The starting design is a 119-residue nanobody modelled against an anti-sigma factor antagonist from an Armatimonadota bacterium.

Target sequence: MNLRVEVDRDMPSPEMVIVRVEGEVDVYTSPRLKQEIVEQLNDGKTRIIVDLNSVEYLDSTALGVLIGGLKRARERGGDLQLICNNARILRIFEITGLTRIFQIHRSREEALAAPR

Starting nanobody: EVQLVESGGGVVQPGGSLRLSCAASGSDFRFDYMAWYRQAPGKQRELVALIVGSRTIYSADSVKGRFTISRVNAKDTVYLQMNSLRPEDTALYYCYMFLSTRDEAVDYWGQGTLVTVSS

Folding the sequences together gives this model.
């Protein structure tokens, strides 16, 4: 029903952060996710990993937040990456072709092992 | 049912400009996520630019700085302004729309409008 956003700063390097998102991301809740991404970038994080494994629903507004976050991260020489192993949510990225834009990891372990 | 109709394609010289339009129609739907794709002969269809809402825009690196996607508030129309056209921009350009419901995610494609860039 509601959105929860949790930040995990216990990372292998200081520029990394995982932002775990739970629940539904839509026109009403997506501003909270946007605010968190912007806050992490302002706090000097340049590699933001958004964990979508507990997300139940994404709409086009949510995709806009993620695309906007990616652009902001890249403007600072960084990146915004995703964690998602939920087939329903992954299908959204596949249908829209956004798998060519975002690096999507299947697990936290995979994301943390990646060189970037 | 959603229908997407592209217009504005044609033949233009290198360095020229074209503006593509996509008119969307259908009952009670939101045009939040719209995009342009293109397909050149022998190549895979590729994303050119997308717009979410009125202000969130992404463009492929190959067209960045040359192509601009836009929409007019309260209209069901999305534009692609194409400047500094190159022969490699020759392709069939498709309008695209994405909708998500709680039961399914669905997309819609137009029929395409041809852009030819040649001297």
């Amino acid at each position: 029903m509601n959105l929860r956003v949790e930040v995990d700063r216990d990372m292998p390097s200081p520029e990394m952060v995982i932002v775990r998102v739970e629940g539904e991301v839509d026109v009403y809740t997506s501003p909270r996710l946007k605010q968190e991404i912007v806050e992490q970038l302002n706090d000097g994080k340049t590699r933001i990993i958004v964990d979508l494994n507990s997300v139940e629903y994404l709409d086009s507004t949510a995709l806009g937040v993620l695309i906007g976050g990616l652009k902001r991260a890249r403007e600072r020489g960084g990146d915004l990456q995703l964690i998602c192993n939920n087939a329903r949510i992954l299908r959204i990225f596949e249908i829209t072709g956004l798998t060519r834009i975002f690096q999507i990891h299947r697990s936290r372990e995979e994301a943390l092992a990646a060189p970037r | 049912e959603v229908q997407l109709v592209e217009s504005g394609g044609g033949v233009v010289q290198p360095g020229g400009s074209l503006r593509l339009s996509c008119a969307a129609s259908g009952s009670d739907f939101r045009f939040d996520y719209m995009a342009w794709y293109r397909q050149a002969p022998g190549k895979q269809r590729e994303l050119v630019a997308l717009i979410v809402g009125s202000r969130t825009i992404y463009s492929a690196d190959s067209v960045k700085g040359r192509f601009t996607i836009s929409r007019v508030n309260a209209k069901d129309t999305v534009y692609l302004q194409m400047n500094s056209l190159r022969p490699e921009d020759t392709a069939l350009y498709y309008c695209y729309m994405f909708l998500s419901t709680r039961d399914e995610a669905v997309d819609y494609w137009g029929q395409g409008t041809l852009v030819t860039v040649s001297s």

The binder's three CDR loops and part of its framework lie across a largely hydrophobic helical face of the target, including I67, I92, I95 and I101. CDR3 also reaches the target's loop residues E24, Y57 and L58. Numbering is sequential along each chain, not by an antibody scheme.

All structures and binding effects here are computed, and none has been tested experimentally. Each round changes the baseline, the best design so far; substitutions are always in the binder.

## Round 1: D32F+A105V

D32 in CDR1 hydrogen-bonds to target S60, while A105 in CDR3 grazes target I92 and I95. Put simply, D32F+A105V is predicted to make the binder stick less tightly. The hydrogen bond disappears, V105 adds no real packing, and binder Y33 leaves target L63. The extra hydrophobic bulk seems to buy nothing.

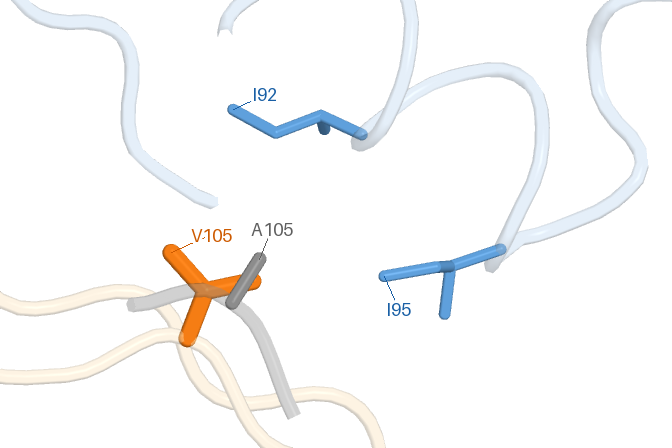
A105V beside target I92 and I95, with the old side chain gray, the new one orange and target residues blue. These views use one predicted model apiece and draw its polar contacts as dashes; the text goes by what most predictions agree on, which may be fewer bonds.

## Round 2: Y33Q+D107I

Y33 in CDR1 rests against target L63, T96 and L98, and D107 in CDR3 against target I95. Y33Q+D107I is predicted to lower affinity sharply. No reliable bound arrangement emerges. Losing an aromatic ring from a hydrophobic patch is a plausible cause, though D107I may contribute.

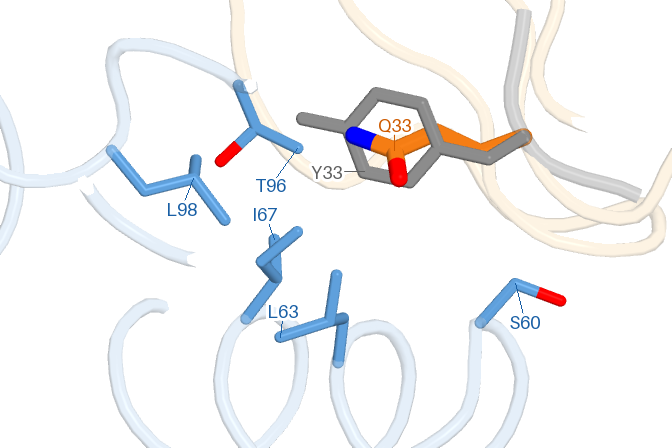
Y33Q laid onto the baseline pose, near target L63, T96 and L98.

## Round 3: D32G+L50E+Y96W+F98Y

D32 bonds to target S60, L50 touches target I67, and Y96 bonds to the target's I95 backbone. F98 nestles among target L63, I92, I95 and T96. Built from the baseline, this variant is a far weaker predicted binder. Its placement is uncertain. Adding a charge and a hydroxyl at hydrophobic contacts may be costly, but no single substitution can be blamed.

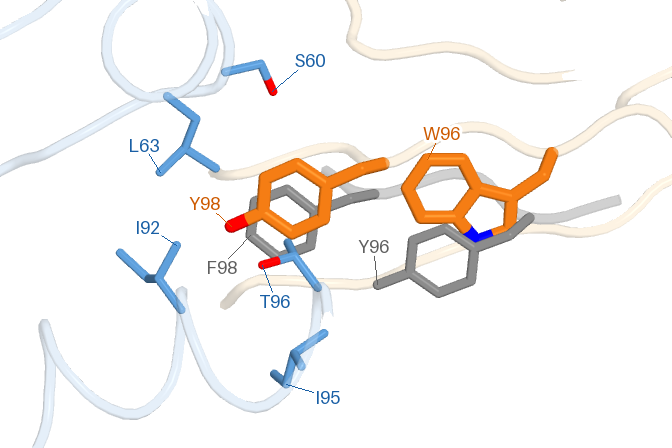
F98Y and Y96W near target L63, I92, I95 and T96.

## Round 4: Y33V

Only Y33, the ring against target L63, T96 and L98, changes here. The predicted binding outlook for Y33V is strongly negative. The model cannot settle on a complex. Valine is hydrophobic but short, so this position probably needs tyrosine's reach and broad surface.

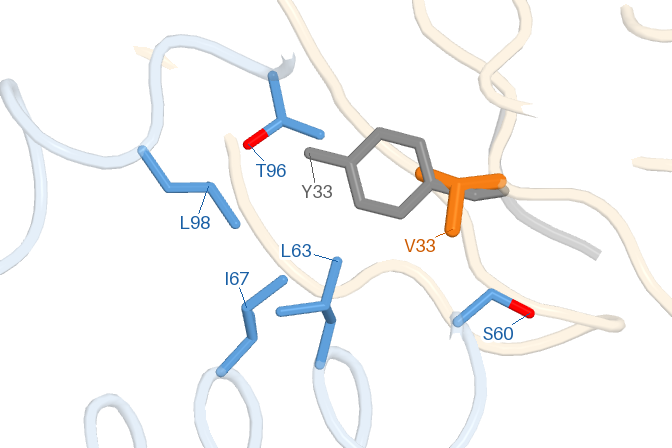
Y33V laid onto the baseline pose, near target L63, T96 and L98.

## Round 5: R102H

R102 in CDR3 forms a salt bridge with target E24 and leans on target Y57. With R102H, the binder is expected to hold the target less tightly. Histidine keeps the Y57 contact but loses the salt bridge, probably because it is shorter and mostly uncharged.

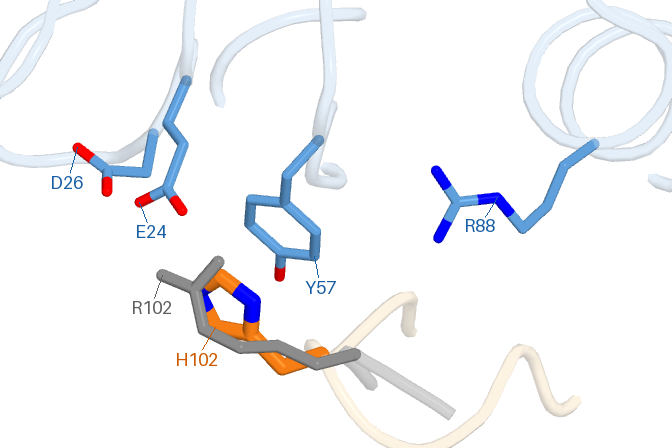
R102H near target E24, D26 and Y57.

## Round 6: L50M

L50 in CDR2 sits against target I67. The model marks L50M as strongly affinity-lowering. It yields no dependable pose to inspect. Methionine is also hydrophobic, so leucine's compact, branched shape may be what matters.

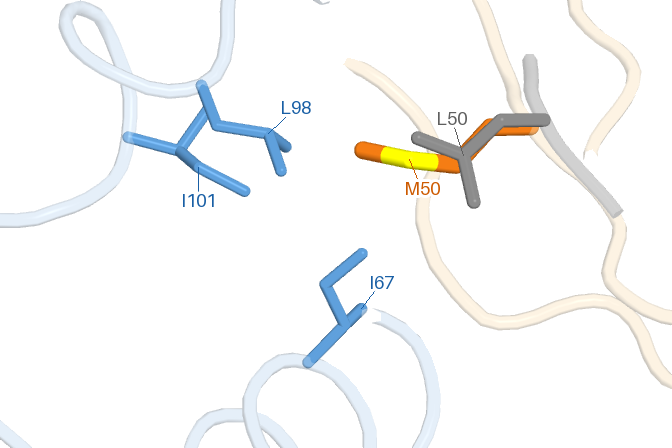
L50M near target I67, L98 and I101.

## Round 7: S100I

S100 in CDR3 hydrogen-bonds through its backbone to target Y57 and also bonds to the target's L58 backbone. Compared with the baseline, the S100I variant is computed to be much the weaker binder. No convincing complex forms. Isoleucine lacks serine's hydroxyl and may be hard to accommodate among its present neighbors.

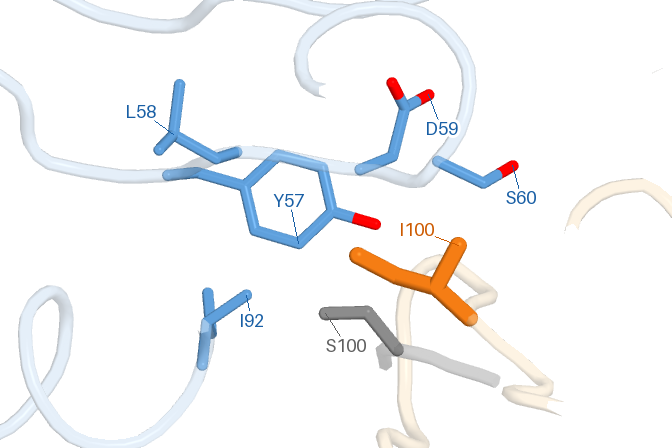
S100I laid onto the baseline pose, near target Y57, L58, D59 and I92.

## Round 8: L50A+I57V

In CDR2, L50 touches target I67, and the backbone of I57 bonds to target K71. For L50A+I57V, the modelled outlook is decidedly poor. A50 loses steady contact, V57 lies against target G64 and I67, and binder V52 and T56 leave G64. CDR1 contacts shift too. The interface may be rearranging around the space leucine leaves.

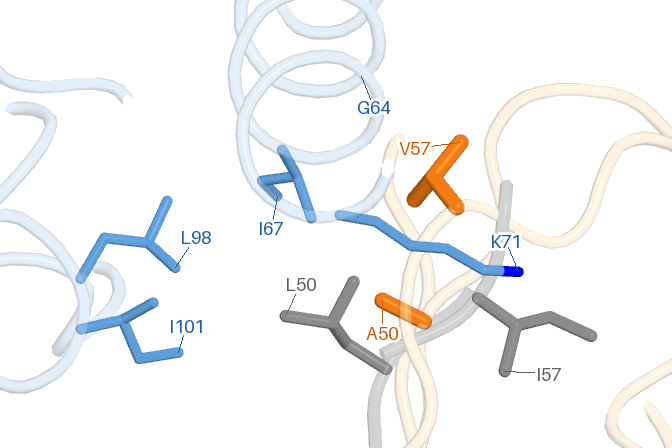
I57V and L50A near target G64, I67 and K71.

## Round 9: Y96N+D107W

Both CDR3 residues meet target I95: Y96 bonds to its backbone, and D107 lies against it. In short, Y96N+D107W is predicted to loosen binding greatly. The binder finds no clear placement. Asparagine may fall short of the backbone, or tryptophan may crowd the helix.

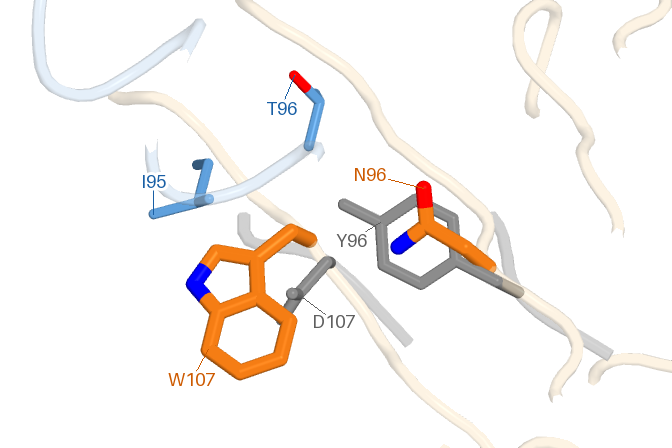
D107W and Y96N near target I95 and T96.

## Round 10: R102N

This round returns to R102, partner of target E24 and Y57. R102N comes out as strongly affinity-lowering in the prediction. No trustworthy complex results. Asparagine lacks arginine's charge and length, and also the ring that may have let histidine stay against Y57.

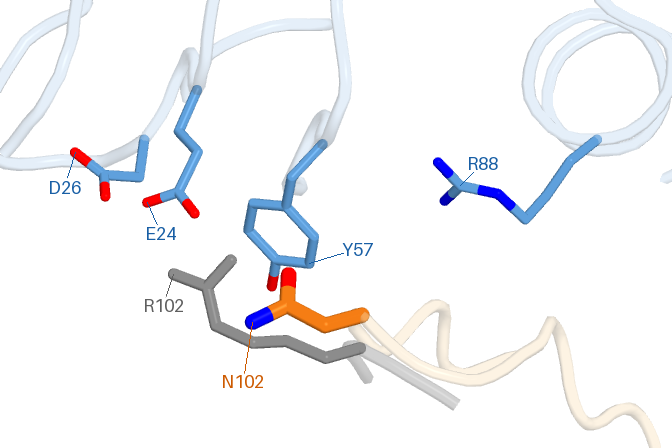
R102N near target E24, D26 and Y57.

## Round 11: T56I+Y58M+Y96R+T101Y

In CDR2, T56 touches target G64 and I67, and Y58 touches target I101. Y96 bonds to the target's I95 backbone, while T101 brushes target Y57 and R88. This variant is predicted to bind far more weakly than the baseline. Its pose is unresolved, so contacts cannot explain the loss, although removing two interface tyrosines is a reasonable suspect.

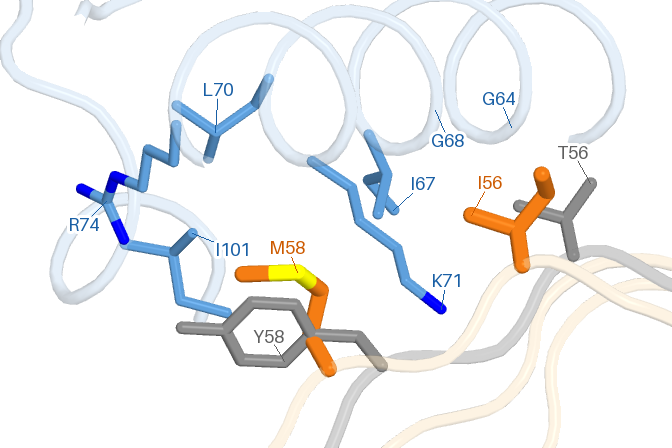
Y58M and T56I near target G64, I67 and I101.

## Round 12: I57T+S100G+D103R+A105L

I57 bonds to target K71, and S100 to target Y57 and L58. D103 has no steady partner, and A105 only skims target I92 and I95. The computed outlook for this combination is very unfavorable. L105 gains packing on target I95, but binder Y96, F98 and D107 all lose their hold on it. T57 and G100 make only glancing contacts, and R103 no steady one. Glycine may leave CDR3 too flexible, though its effect is not isolated.

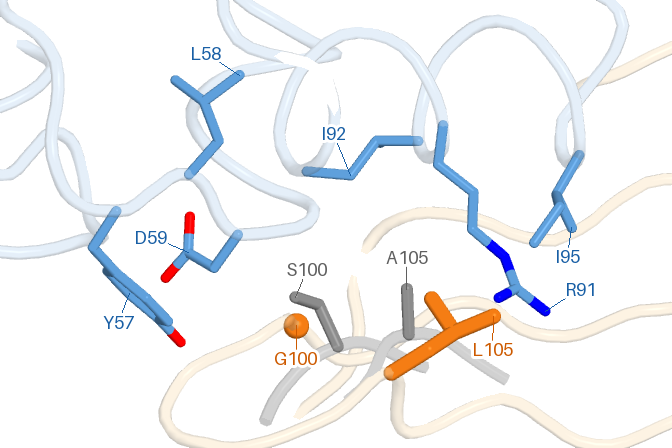
S100G and A105L near target Y57, L58, I92 and I95.

## Round 13: I57T

I57, whose backbone bonds to target K71, now changes alone. Put simply, I57T is predicted to make the binder stick more tightly. Threonine keeps the backbone bond and adds a side-chain hydrogen bond to K71. Its hydroxyl probably suits the lysine better than a hydrocarbon does. This variant becomes the baseline.

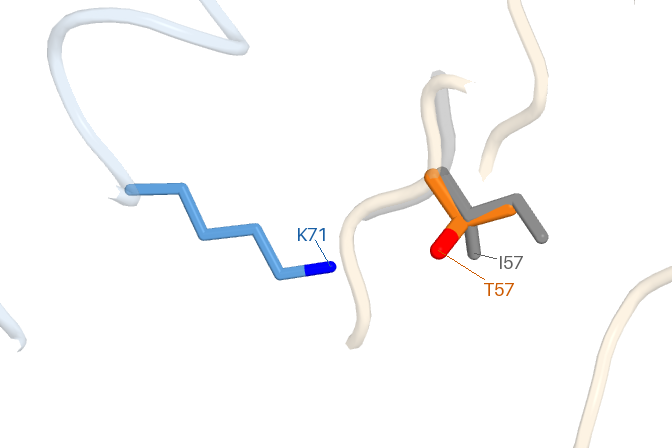
I57T beside target K71.

## Round 14: Y33Q+Y58N

Y33 lies on target L63, T96 and L98. In this baseline, Y58 touches target I101 and hydrogen-bonds to target R74. Y33Q+Y58N is computed to reduce affinity severely. No credible pose remains. Small amides probably cannot cover hydrophobic surface as these rings do, consistent with the earlier Y33 variants.

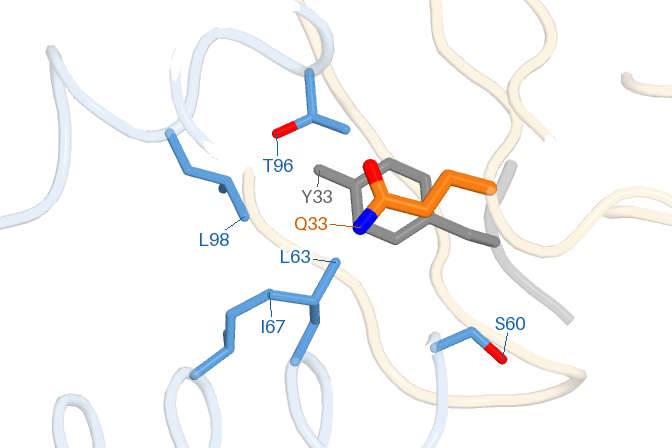
Y33Q near target L63, T96 and L98.

## Round 15: S54E+F98L+S100I+A105L

S54 in CDR2 has no steady contact. F98 sits among target L63, I92, I95 and T96, S100 bonds to the target's L58 backbone, and A105 grazes target R91 and I95. Built from the baseline, this variant is the stronger predicted binder, and all four substitutions carry forward.

I100 packs against target Y57, D59 and I92, with a backbone bond to Y57, and L105 covers target R91, I92 and I95. Binder L98 keeps only I95, and E54 stays unengaged. Binder Y33 loses target L63 and L98, and Y96 loses its hydrogen bond. Since S100I alone was strongly unfavorable, context seems decisive: the smaller residue at 98 may make room for isoleucine, though no variant tests that pair alone.

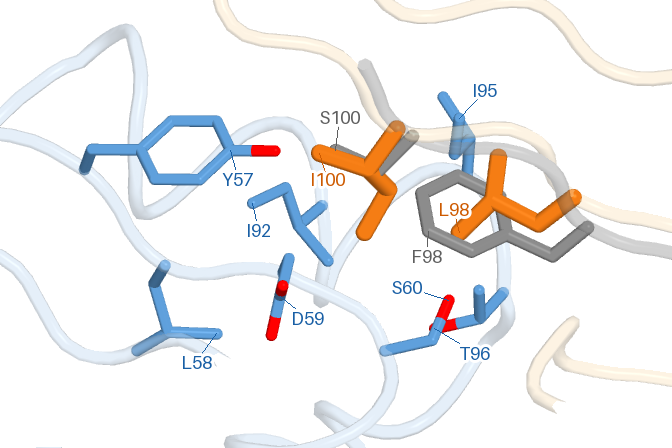
S100I and F98L near target Y57, D59, I92 and I95.

## Round 16: R55D+D103R

Neither R55 in CDR2 nor D103 in CDR3 touches the target steadily. The predicted binding outlook for R55D+D103R is positive, and the pair is kept. The new residues also lack steady partners, so contacts do not explain the gain. Longer-range electrostatics is one possibility.

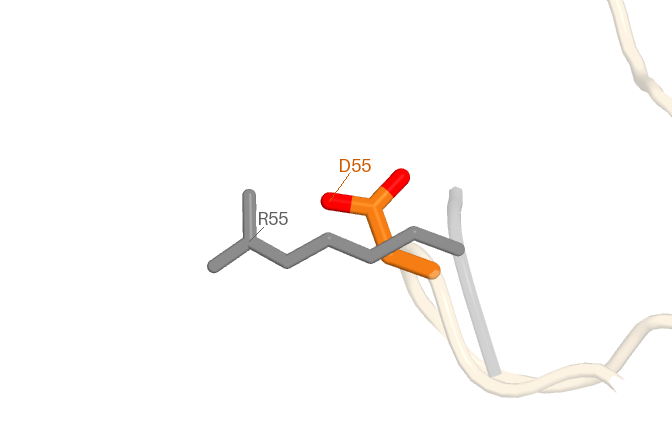
R55D, with no target residue close enough to be drawn.

## What this target wants

The best design is the round 16 variant, S54E+R55D+I57T+F98L+S100I+D103R+A105L. It has a confidently modelled interface and is predicted to bind far better than the start.

Final nanobody: EVQLVESGGGVVQPGGSLRLSCAASGSDFRFDYMAWYRQAPGKQRELVALIVGEDTTYSADSVKGRFTISRVNAKDTVYLQMNSLRPEDTALYYCYMLLITRRELVDYWGQGTLVTVSS

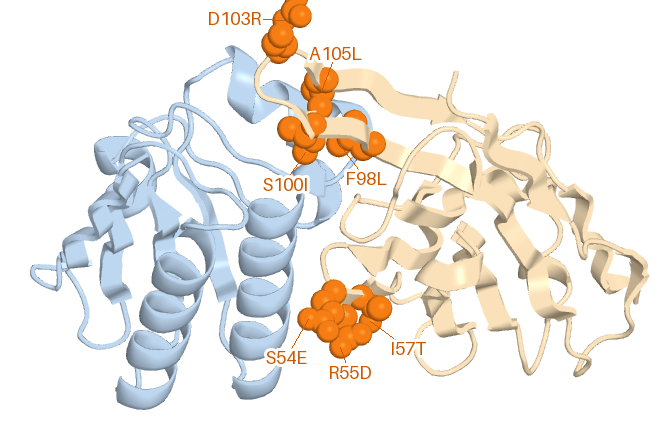
The final complex, with the target pale blue, the binder pale orange and side chains that differ from the start as orange spheres.

The predictions favor close hydrophobic coverage of the target's helices: binder Y33 on T96, and binder L50 and Y58 on I67, with Y58 also reaching I101. In CDR3, they favor L98, I100 and L105 as a set around target I92 and I95.

Polar contacts complete the interface. Binder Y37 bonds to the target's T96 backbone, and the long, positive R102 ends up bridging target E24 and D26. Threonine is favored at binder position 57, beside target K71, although only its backbone bond persists in the final model.

The predictions argue against shrinking Y33, replacing L50 even with methionine, removing the charge of R102, or introducing I100 without accompanying changes.